The starting design was a 63-residue minibinder that laid two helices against an HTH AraC/XylS-type domain-containing protein from Lachnospiraceae.

Target sequence: MLQMLDSHDNSLRLLGGMYWILETLIRTSSRRKPPKTGNLQEFYIHEAQMYIERHYNQNITVAQLANWCNLDRSYFGKIFKDTVLVTPQEYIIRYRINVACDLLKDTDLSIGDISAQVGYDNQLHFSRAFKKVMGISPRDWKKRNRIPAMTDSKE

Starting binder sequence: MSRLEEIRSTLLRLYFAVYELEEEAARDPGGRPEARFYRRLRERLRSMIFAVPRAIAAERRSQ

Predicted complex (target, then binder):
């Protein structure tokens, strides 16, 4: 890397100076405590969570998360579980279900439409995953958590 | 700690500091332009953090 940057040595030095200035500005902000020292493991997990946030509705795999972090899959899975306390696959499922809960609560979308929007290829798969995480079916959960201002008057 | 490792430590601190600014700005709908700026800065910091291990490996091989 450094040898490939011989013709760009000023660029690397400039970038270093810019980041020193940026750190100084952030550290001297009167509204903020100095940030805790970040470590590389926290960085990898945060990057994986951000990737999931952006791609949860697509087919994503643990291998894709590990590649995003430039890690082998086995090591990635270990540090993720050690930090987040669930596997990456379980985290993706829970993330999708949490988004589905918001859609059930805030919209009139059908269960089938919601399942597709959160990345499931069929509604039965979604309903089983939802019940496993939440303890009740999506339909029953919707009945309990619908916004009161939209109360059904058909009694 | 090598100079590259010190740079990585600094980049990691900046990454999380910028993330906190991004999150704070994103809480307020009026702060979305600032949140987008911080997101882009954090993404550049990510790229630099990933570049450091390759530079360290190259430095060690040349020794």
């Amino acid at each position: 890397m450094l040898q490939m940057l011989d013709s760009h040595d000023n660029s690397l030095r400039l970038l270093g100076g810019m980041y020193w200035i940026l750190e100084t500005l952030i550290r001297t902000s009167s509204r903020r405590k100095p940030p805790k020292t970040g470590n590389l493991q926290e960085f990898y997990i945060h990057e994986a969570q951000m990737y999931i946030e952006r791609h949860y509705n697509q087919n994503i795999t643990v291998a894709q998360l590990a590649n995003w972090c430039n890690l082998d899959r086995s090591y990635f899975g270990k540090i993720f579980k050690d930090t987040v306390l669930v596997t990456p696959q379980e985290y993706i499922i829970r993330y999708r279900i949490n988004v589905a809960c918001d859609l059930l609560k805030d919209t009139d979308l059908s269960i089938g439409d919601i399942s597709a929007q959160v990345g499931y290829d069929n509604q039965l798969h979604f309903s089983r995953a939802f019940k496993k995480v939440m303890g009740i079916s999506p339909r029953d959960w919707k009945k309990r958590n619908r916004i009161p201002a939209m109360t059904d008057s058909k009694e | 700690m090598s100079r590259l490792e010190e740079i990585r430590s600094t980049l990691l601190r900046l990454y999380f500091a910028v993330y906190e600014l991004e999150e704070e700005a994103a809480r307020d709908p009026g702060g979305r332009p600032e949140a987008r700026f911080y997101r882009r800065l954090r993404e550049r910091l990510r790229s630099m953090i990933f570049a450091v291990p390759r530079a360290i490996a190259a430095e060690r091989r040349s020794q």

Binder L12, Y15, F16, R46, I49 and F50 surrounded target F43, while binder L14, A17, L41 and M48 met the stretch from target L15 to I26. All structures and effects described here were computed, and none was measured in an experiment. Substitutions always refer to the binder, and each round was compared with the parent sequence, the best design up to that point.

Round 1 introduced L12I/I56V. L12 lay against target N39, L40 and F43, whereas I56 had no steady contact. Predicted affinity increased, and the variant became the parent sequence. I12 kept those neighbours and added target G38, while V56 stayed off the interface. The branched isoleucine may fit this loop better, although the pose also shifted and binder E43 lost a salt bridge to target R54.

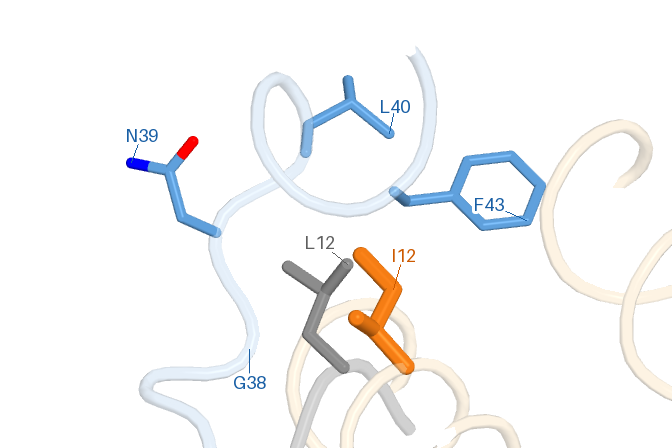
L12I beside target G38, N39, L40 and F43, with the old side chain gray, the new one orange and target residues blue. The close-ups each come from a single predicted structure, whose polar contacts are dashed; only those that persist from model to model count as bonds in the text.

Round 2 made R8Q/F50L/P53T. R8 rested on target L40, F50 contacted target F43, Y44, C69 and N70, and P53 had no regular partner. The variant was predicted to bind more tightly and was carried forward. In a shifted pose, L50 retained target F43 and N70, Q8 grazed target L40, and T53 brushed target L40 and Y44. Fewer contacts did not mean a poorer prediction; the smaller leucine or the removal of a helix-straining proline may have let the binder settle better.

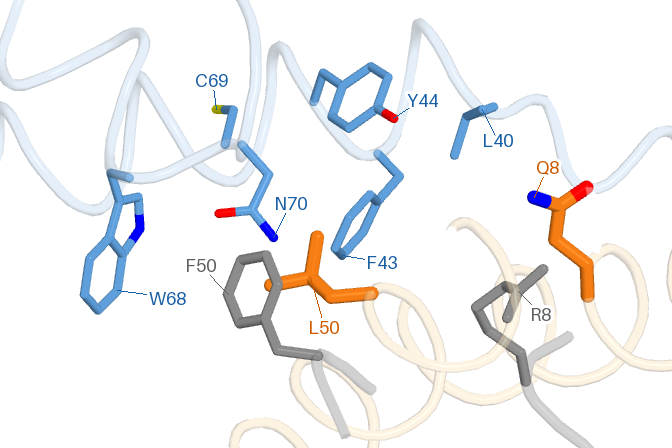
F50L and R8Q with target L40, F43, Y44, W68, C69 and N70.

Round 3 combined I12W/Y19S/E20N/R27Q. I12 sat against target G38, N39, L40 and F43, binder Y19 against target H46 and M50, and E20 against target R32; R27 had no steady contact. The set was predicted to be strongly deleterious. No reliable binding arrangement emerged, perhaps because tryptophan was too bulky for a site that accepted leucine and isoleucine.

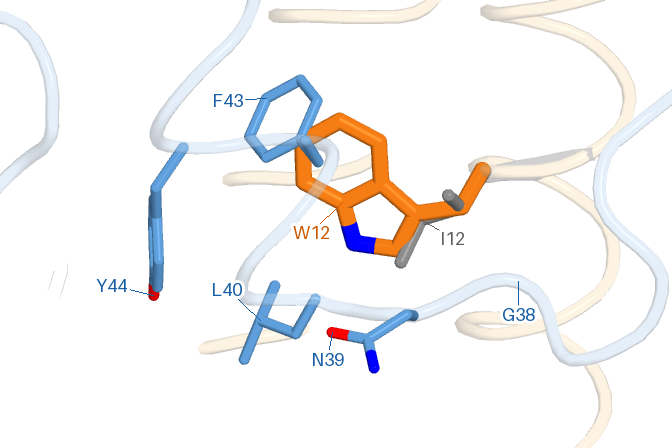
I12W laid onto the earlier design's pose, with target G38, N39, L40, F43 and Y44.

In round 4, Y15T/F16R/R46I/L50V replaced residues that all contacted target F43. Y15 also hydrogen-bonded to target H46 and E47, and F16 met target E42 and H46. R46 formed a salt bridge with target E47 and a hydrogen bond to the backbone of target W68, and L50 reached target N70. Predicted affinity decreased sharply. The binder could not be placed with confidence, plausibly because aromatic packing and polar anchors were removed together.

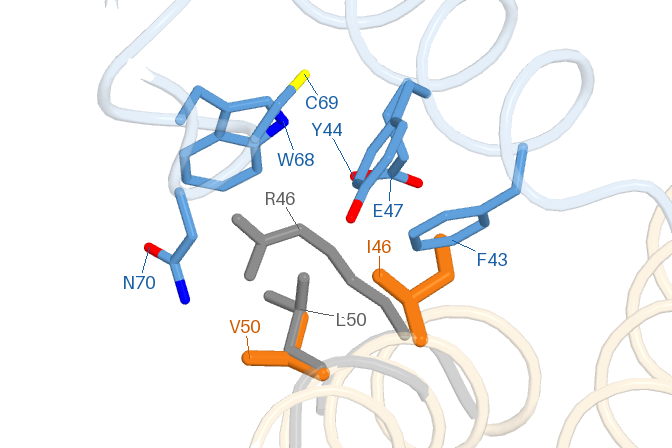
L50V and R46I laid onto the earlier design's pose, with target F43, Y44, E47, W68, C69 and N70.

Round 5 tested L21Q/L41R/R46L/I49V. L21 had no steady contact, L41 touched target L22, R46 linked target E47 and W68, and I49 leaned on target F43. This variant was predicted to bind far more weakly, and its position was uncertain. Leucine could not supply the arginine's polar bonds, and R41 put a charge at a formerly hydrophobic contact; either may have contributed.

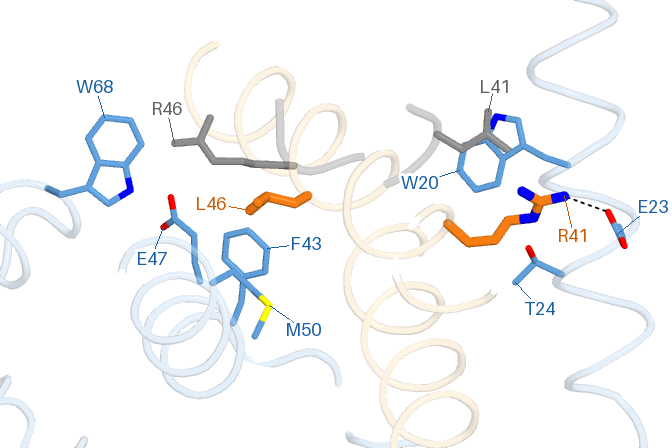
R46L and L41R with target W20, E23, T24, F43, E47, M50 and W68.

Round 6 introduced R13D/A17G, where R13 had touched target T37 and A17 target I26. The pair was predicted to be neutral and was not kept. D13 still met target T37, but G17 lost its contact. As the pose shifted, binder F16 and L21 gained target G38 and I26, respectively, while binder I12 and L41 lost target F43 and L22. These changes may have cancelled out.

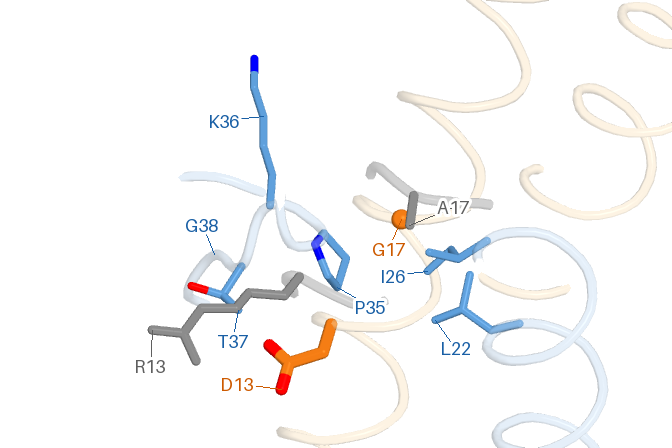
R13D and A17G with target L22, I26, P35, K36, T37 and G38.

Round 7 applied R27Y/F37S to residues without steady target contacts. Predicted affinity was essentially unchanged, and the parent sequence stayed. Neither new side chain engaged the target, which probably explains the tolerance.

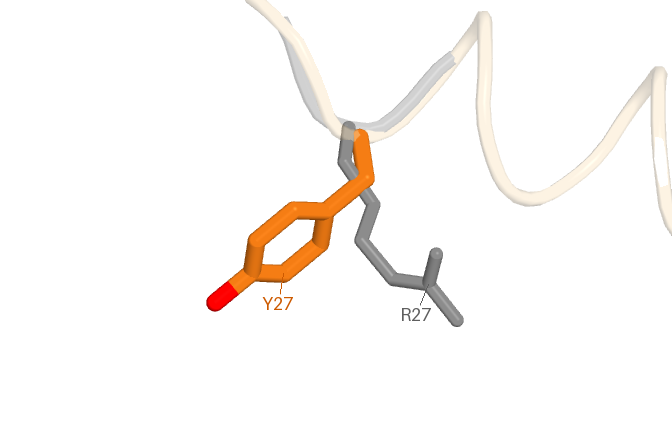
R27Y with the old binder laid onto the new pose and no target residue close enough to be drawn.

Round 8 made T10S/R44M. T10 only grazed target Y19, and R44 had no regular partner. The substitutions were predicted to be harmless but brought no gain and were not retained. S10 still brushed target Y19, M44 lightly met target M18, and binder F16 added target K36. These peripheral contacts apparently mattered little.

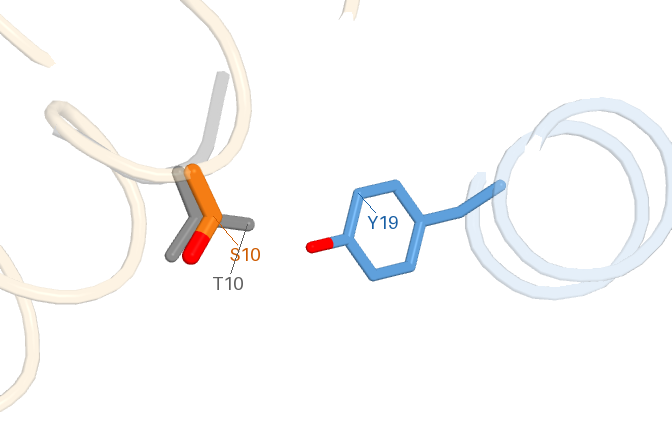
T10S beside target Y19.

Round 9 tested Y15F/E24K. Y15 lay against target F43 and hydrogen-bonded to target H46 and E47, while E24 no longer had a steady contact. The variant was predicted to bind more weakly. F15 kept the same neighbours but lost the hydrogen bonds, and K24 remained unengaged. The pose shifted, separating binder R46 and L50 from target F43 and binder L41 from target L22. The tyrosine hydroxyl therefore seemed to help hold the binder in register.

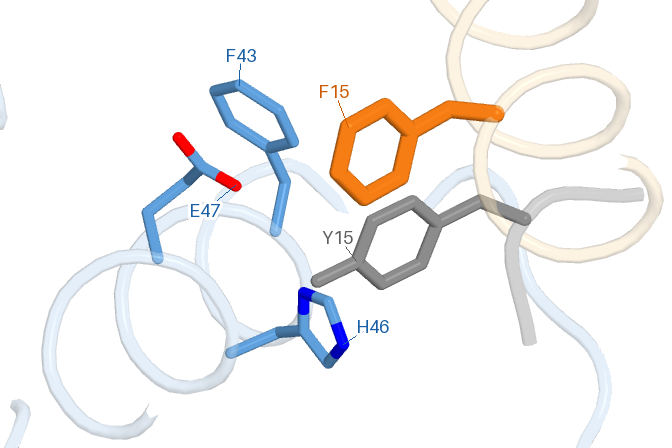
Y15F with target F43, H46 and E47.

Round 10 combined S9N/Y19N/R27M/E43D. S9 brushed target T37 and G38, binder Y19 lay on target H46 and M50, R27 had no steady contact, and binder E43 grazed target R54. The combination was predicted to be beneficial and became the parent sequence. N19 gave up target M50 but hydrogen-bonded to target H46, whereas the other new residues made no steady contacts. That bond was a plausible source of the gain, although the pose also shifted, with binder F16 gaining target G38 and binder I12 losing target F43.

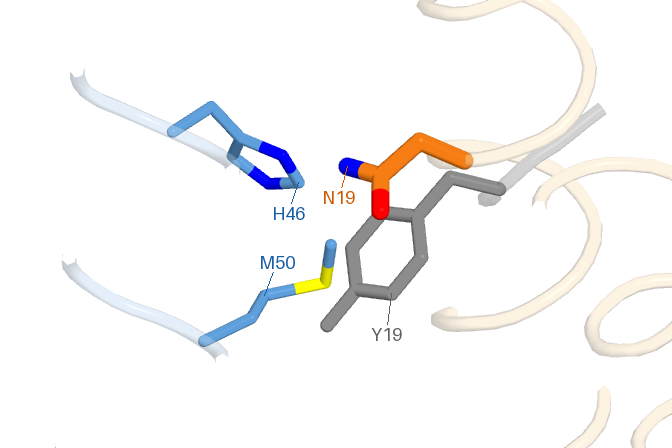
Y19N with target H46 and M50.

In round 11, the substitutions were L11W/F16Y/E20R/R42Q. L11 touched target L15, and F16 nestled among target G38, E42, F43 and H46. E20 hydrogen-bonded to the backbone of target K36, and R42 lay on target M50, near the like charge of target R54. A large decrease in affinity was predicted, with no dependable pose. Added bulk at positions 11 and 16, or loss of the backbone bond, may have outweighed any relief from charge repulsion.

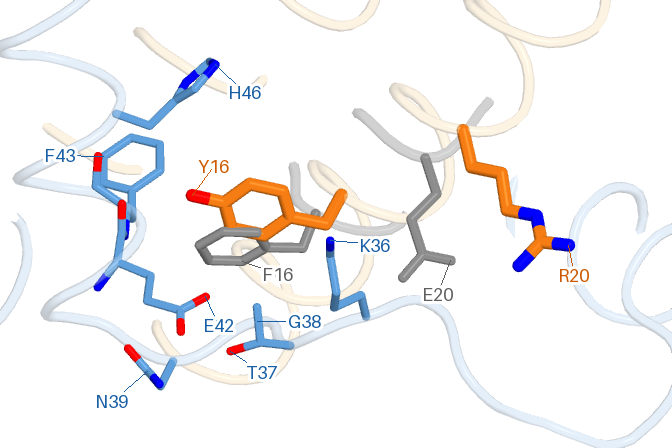
F16Y and E20R with target K36, T37, G38, N39, E42, F43 and H46.

Round 12 introduced R39Q/R46Y/I49Y. R39 had no steady contact, R46 bridged target E47 and W68, and both R46 and I49 touched target F43. The change was predicted to be very harmful, leaving the binder without a well-defined position. The tyrosines could not restore the salt bridge and may have crowded target F43.

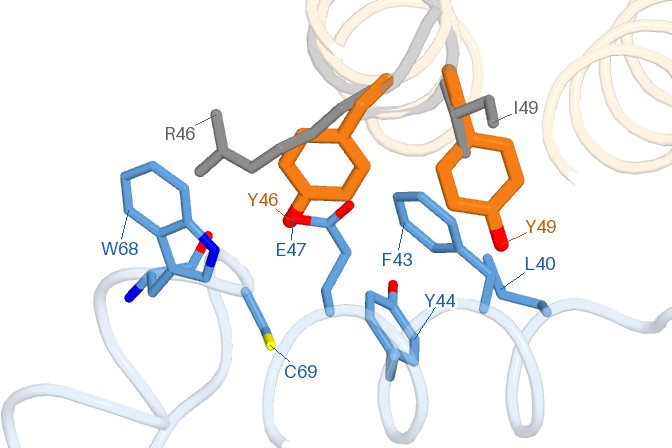
R46Y and I49Y laid onto the earlier design's pose, with target L40, F43, Y44, E47, W68 and C69.

Round 13 made L14Y/L21F/L50S. L14 contacted target Y19 and L22, L21 target I26, and L50 target F43 and N70. Predicted affinity decreased. Y14 added target I26 and a hydrogen bond to target E23, F21 added target L25, and binder R13 formed a salt bridge with target E23. However, S50 only skimmed target N70, and binder R46 lost target F43 and its bond to target W68. The gains along the first helix apparently could not offset the losses along the second.

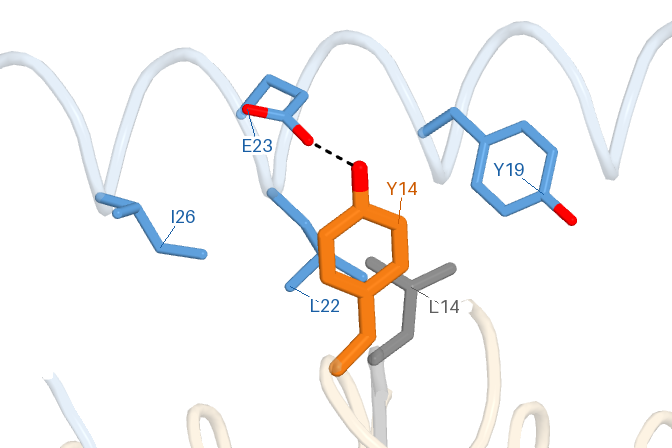
L14Y with target Y19, L22, E23 and I26.

Round 14 tested L14A/F16L/A17V/R46F. L14 met target Y19 and L22, F16 target G38, E42, F43 and H46, and A17 target I26, while R46 anchored target E47 and W68. The variant was predicted to bind much more weakly, and no trustworthy pose was found. Smaller side chains at 14 and 16 probably reduced packing, and phenylalanine at 46 offered no charge.

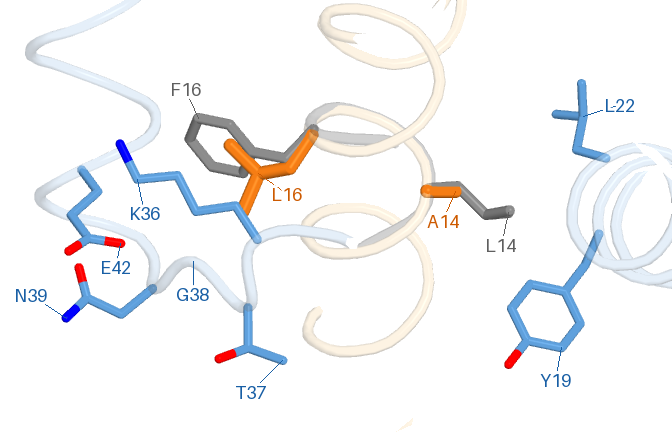
F16L and L14A laid onto the earlier design's pose, with target Y19, L22, K36, T37, G38, N39 and E42.

Round 15 applied E20R/L50D/R54K. E20 bonded to the backbone of target K36, L50 lay against target F43 and N70, and binder R54 grazed target N70. These substitutions were predicted to be highly deleterious. R20 and K54 had no steady contacts, and D50 only brushed the leucine's former partners. Placing a carboxylate beside an aromatic ring and losing the backbone bond were both likely costs.

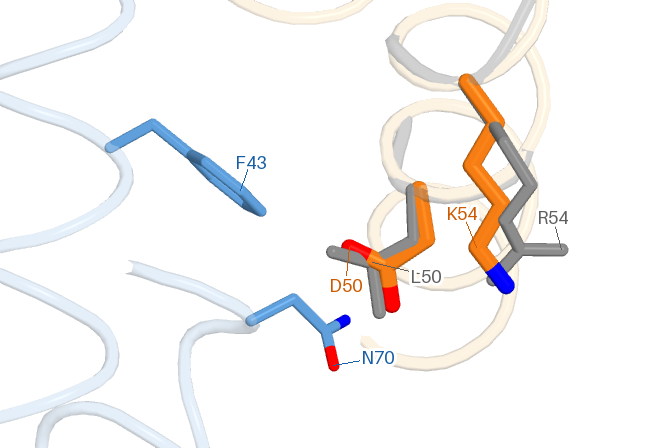
L50D and R54K with target F43 and N70, the old binder laid onto the new pose.

Round 16 paired Y15W/L50I. Y15 hydrogen-bonded to target H46 and E47, L50 touched target N70, and both met target F43. Predicted affinity decreased greatly. W15 reached target M50 but lost the hydrogen bonds, and I50 kept only target N70. Binder N19 also lost target H46, and binder I12 lost target G38. Both sites appeared to need a particular shape, beyond hydrophobicity alone.

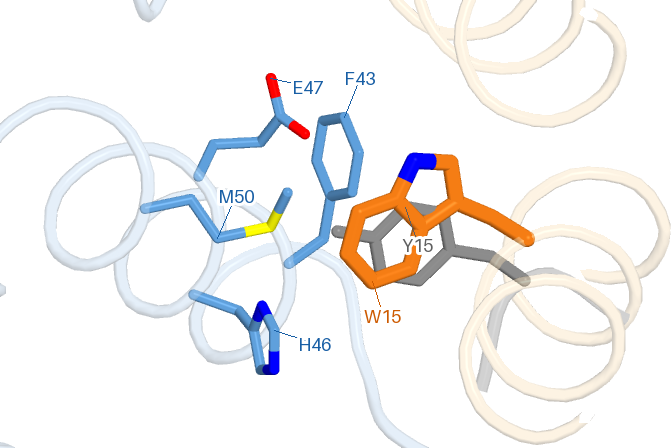
Y15W with target F43, H46, E47 and M50.

Round 17 introduced N19R/R46K/T53N. N19 hydrogen-bonded to target H46, R46 engaged target F43, E47 and W68, and T53 brushed target L40 and Y44. The set was predicted to be severely harmful, and the binder's placement became unreliable. Lysine kept the charge but lacked arginine's flat, multiply bonding guanidinium group, which may have mattered, as may the replacement of N19.

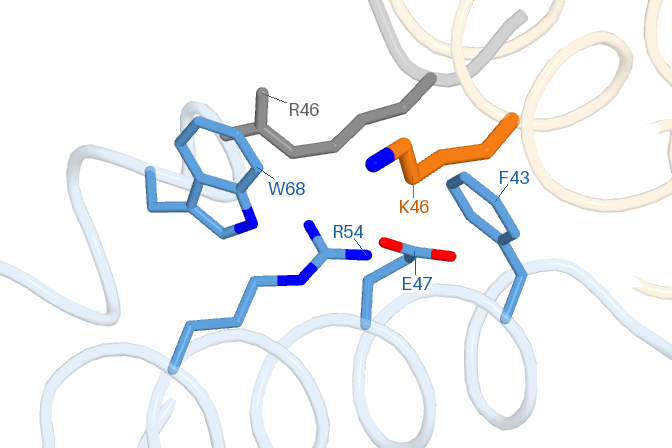
R46K with target F43, E47, R54 and W68.

The best design came from round 10 and carried R8Q/S9N/L12I/Y19N/R27M/E43D/F50L/P53T/I56V. It had a confidently modelled interface and was predicted to bind far more tightly than the starting design.

Final binder sequence: MSRLEEIQNTLIRLYFAVNELEEEAAMDPGGRPEARFYRRLRDRLRSMILAVTRAVAAERRSQ

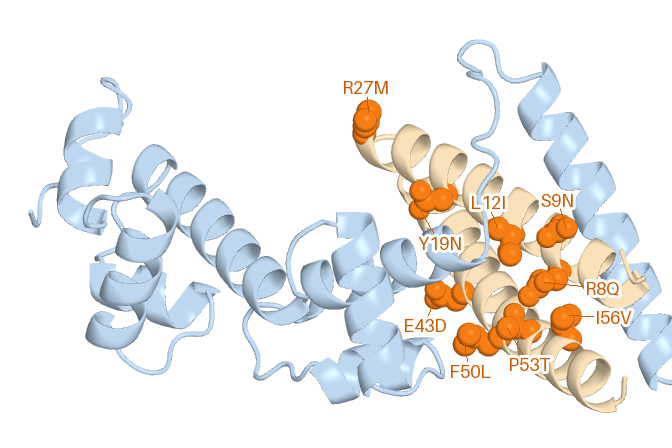
The whole final complex, with the target pale blue, the binder pale orange and side chains that differ from the start as orange spheres.

Overall, the predictions favored a binder that enclosed target F43 and formed polar bonds around it, although no substitution was tested alone. Binder position 15 favored tyrosine, bonding to target H46 and E47, and position 46 favored arginine, linking target E47 to the backbone of target W68. Every variant replacing either was predicted to bind more weakly. Phenylalanine at 16, isoleucine at 49 and leucine at 50 completed the packing around target F43, with isoleucine at 12 against the adjoining loop. Asparagine at 19 and glutamate at 20 added hydrogen bonds to target H46 and the K36 backbone, and leucines at 14 and 41 covered target L22. Binder positions 10, 13, 27, 37 and 44 appeared tolerant. The predictions argued against bulky rings at 12 and 49, against small, polar or β-branched residues at 50, and against trading the central hydrogen bonds and salt bridge for extra hydrophobic contact.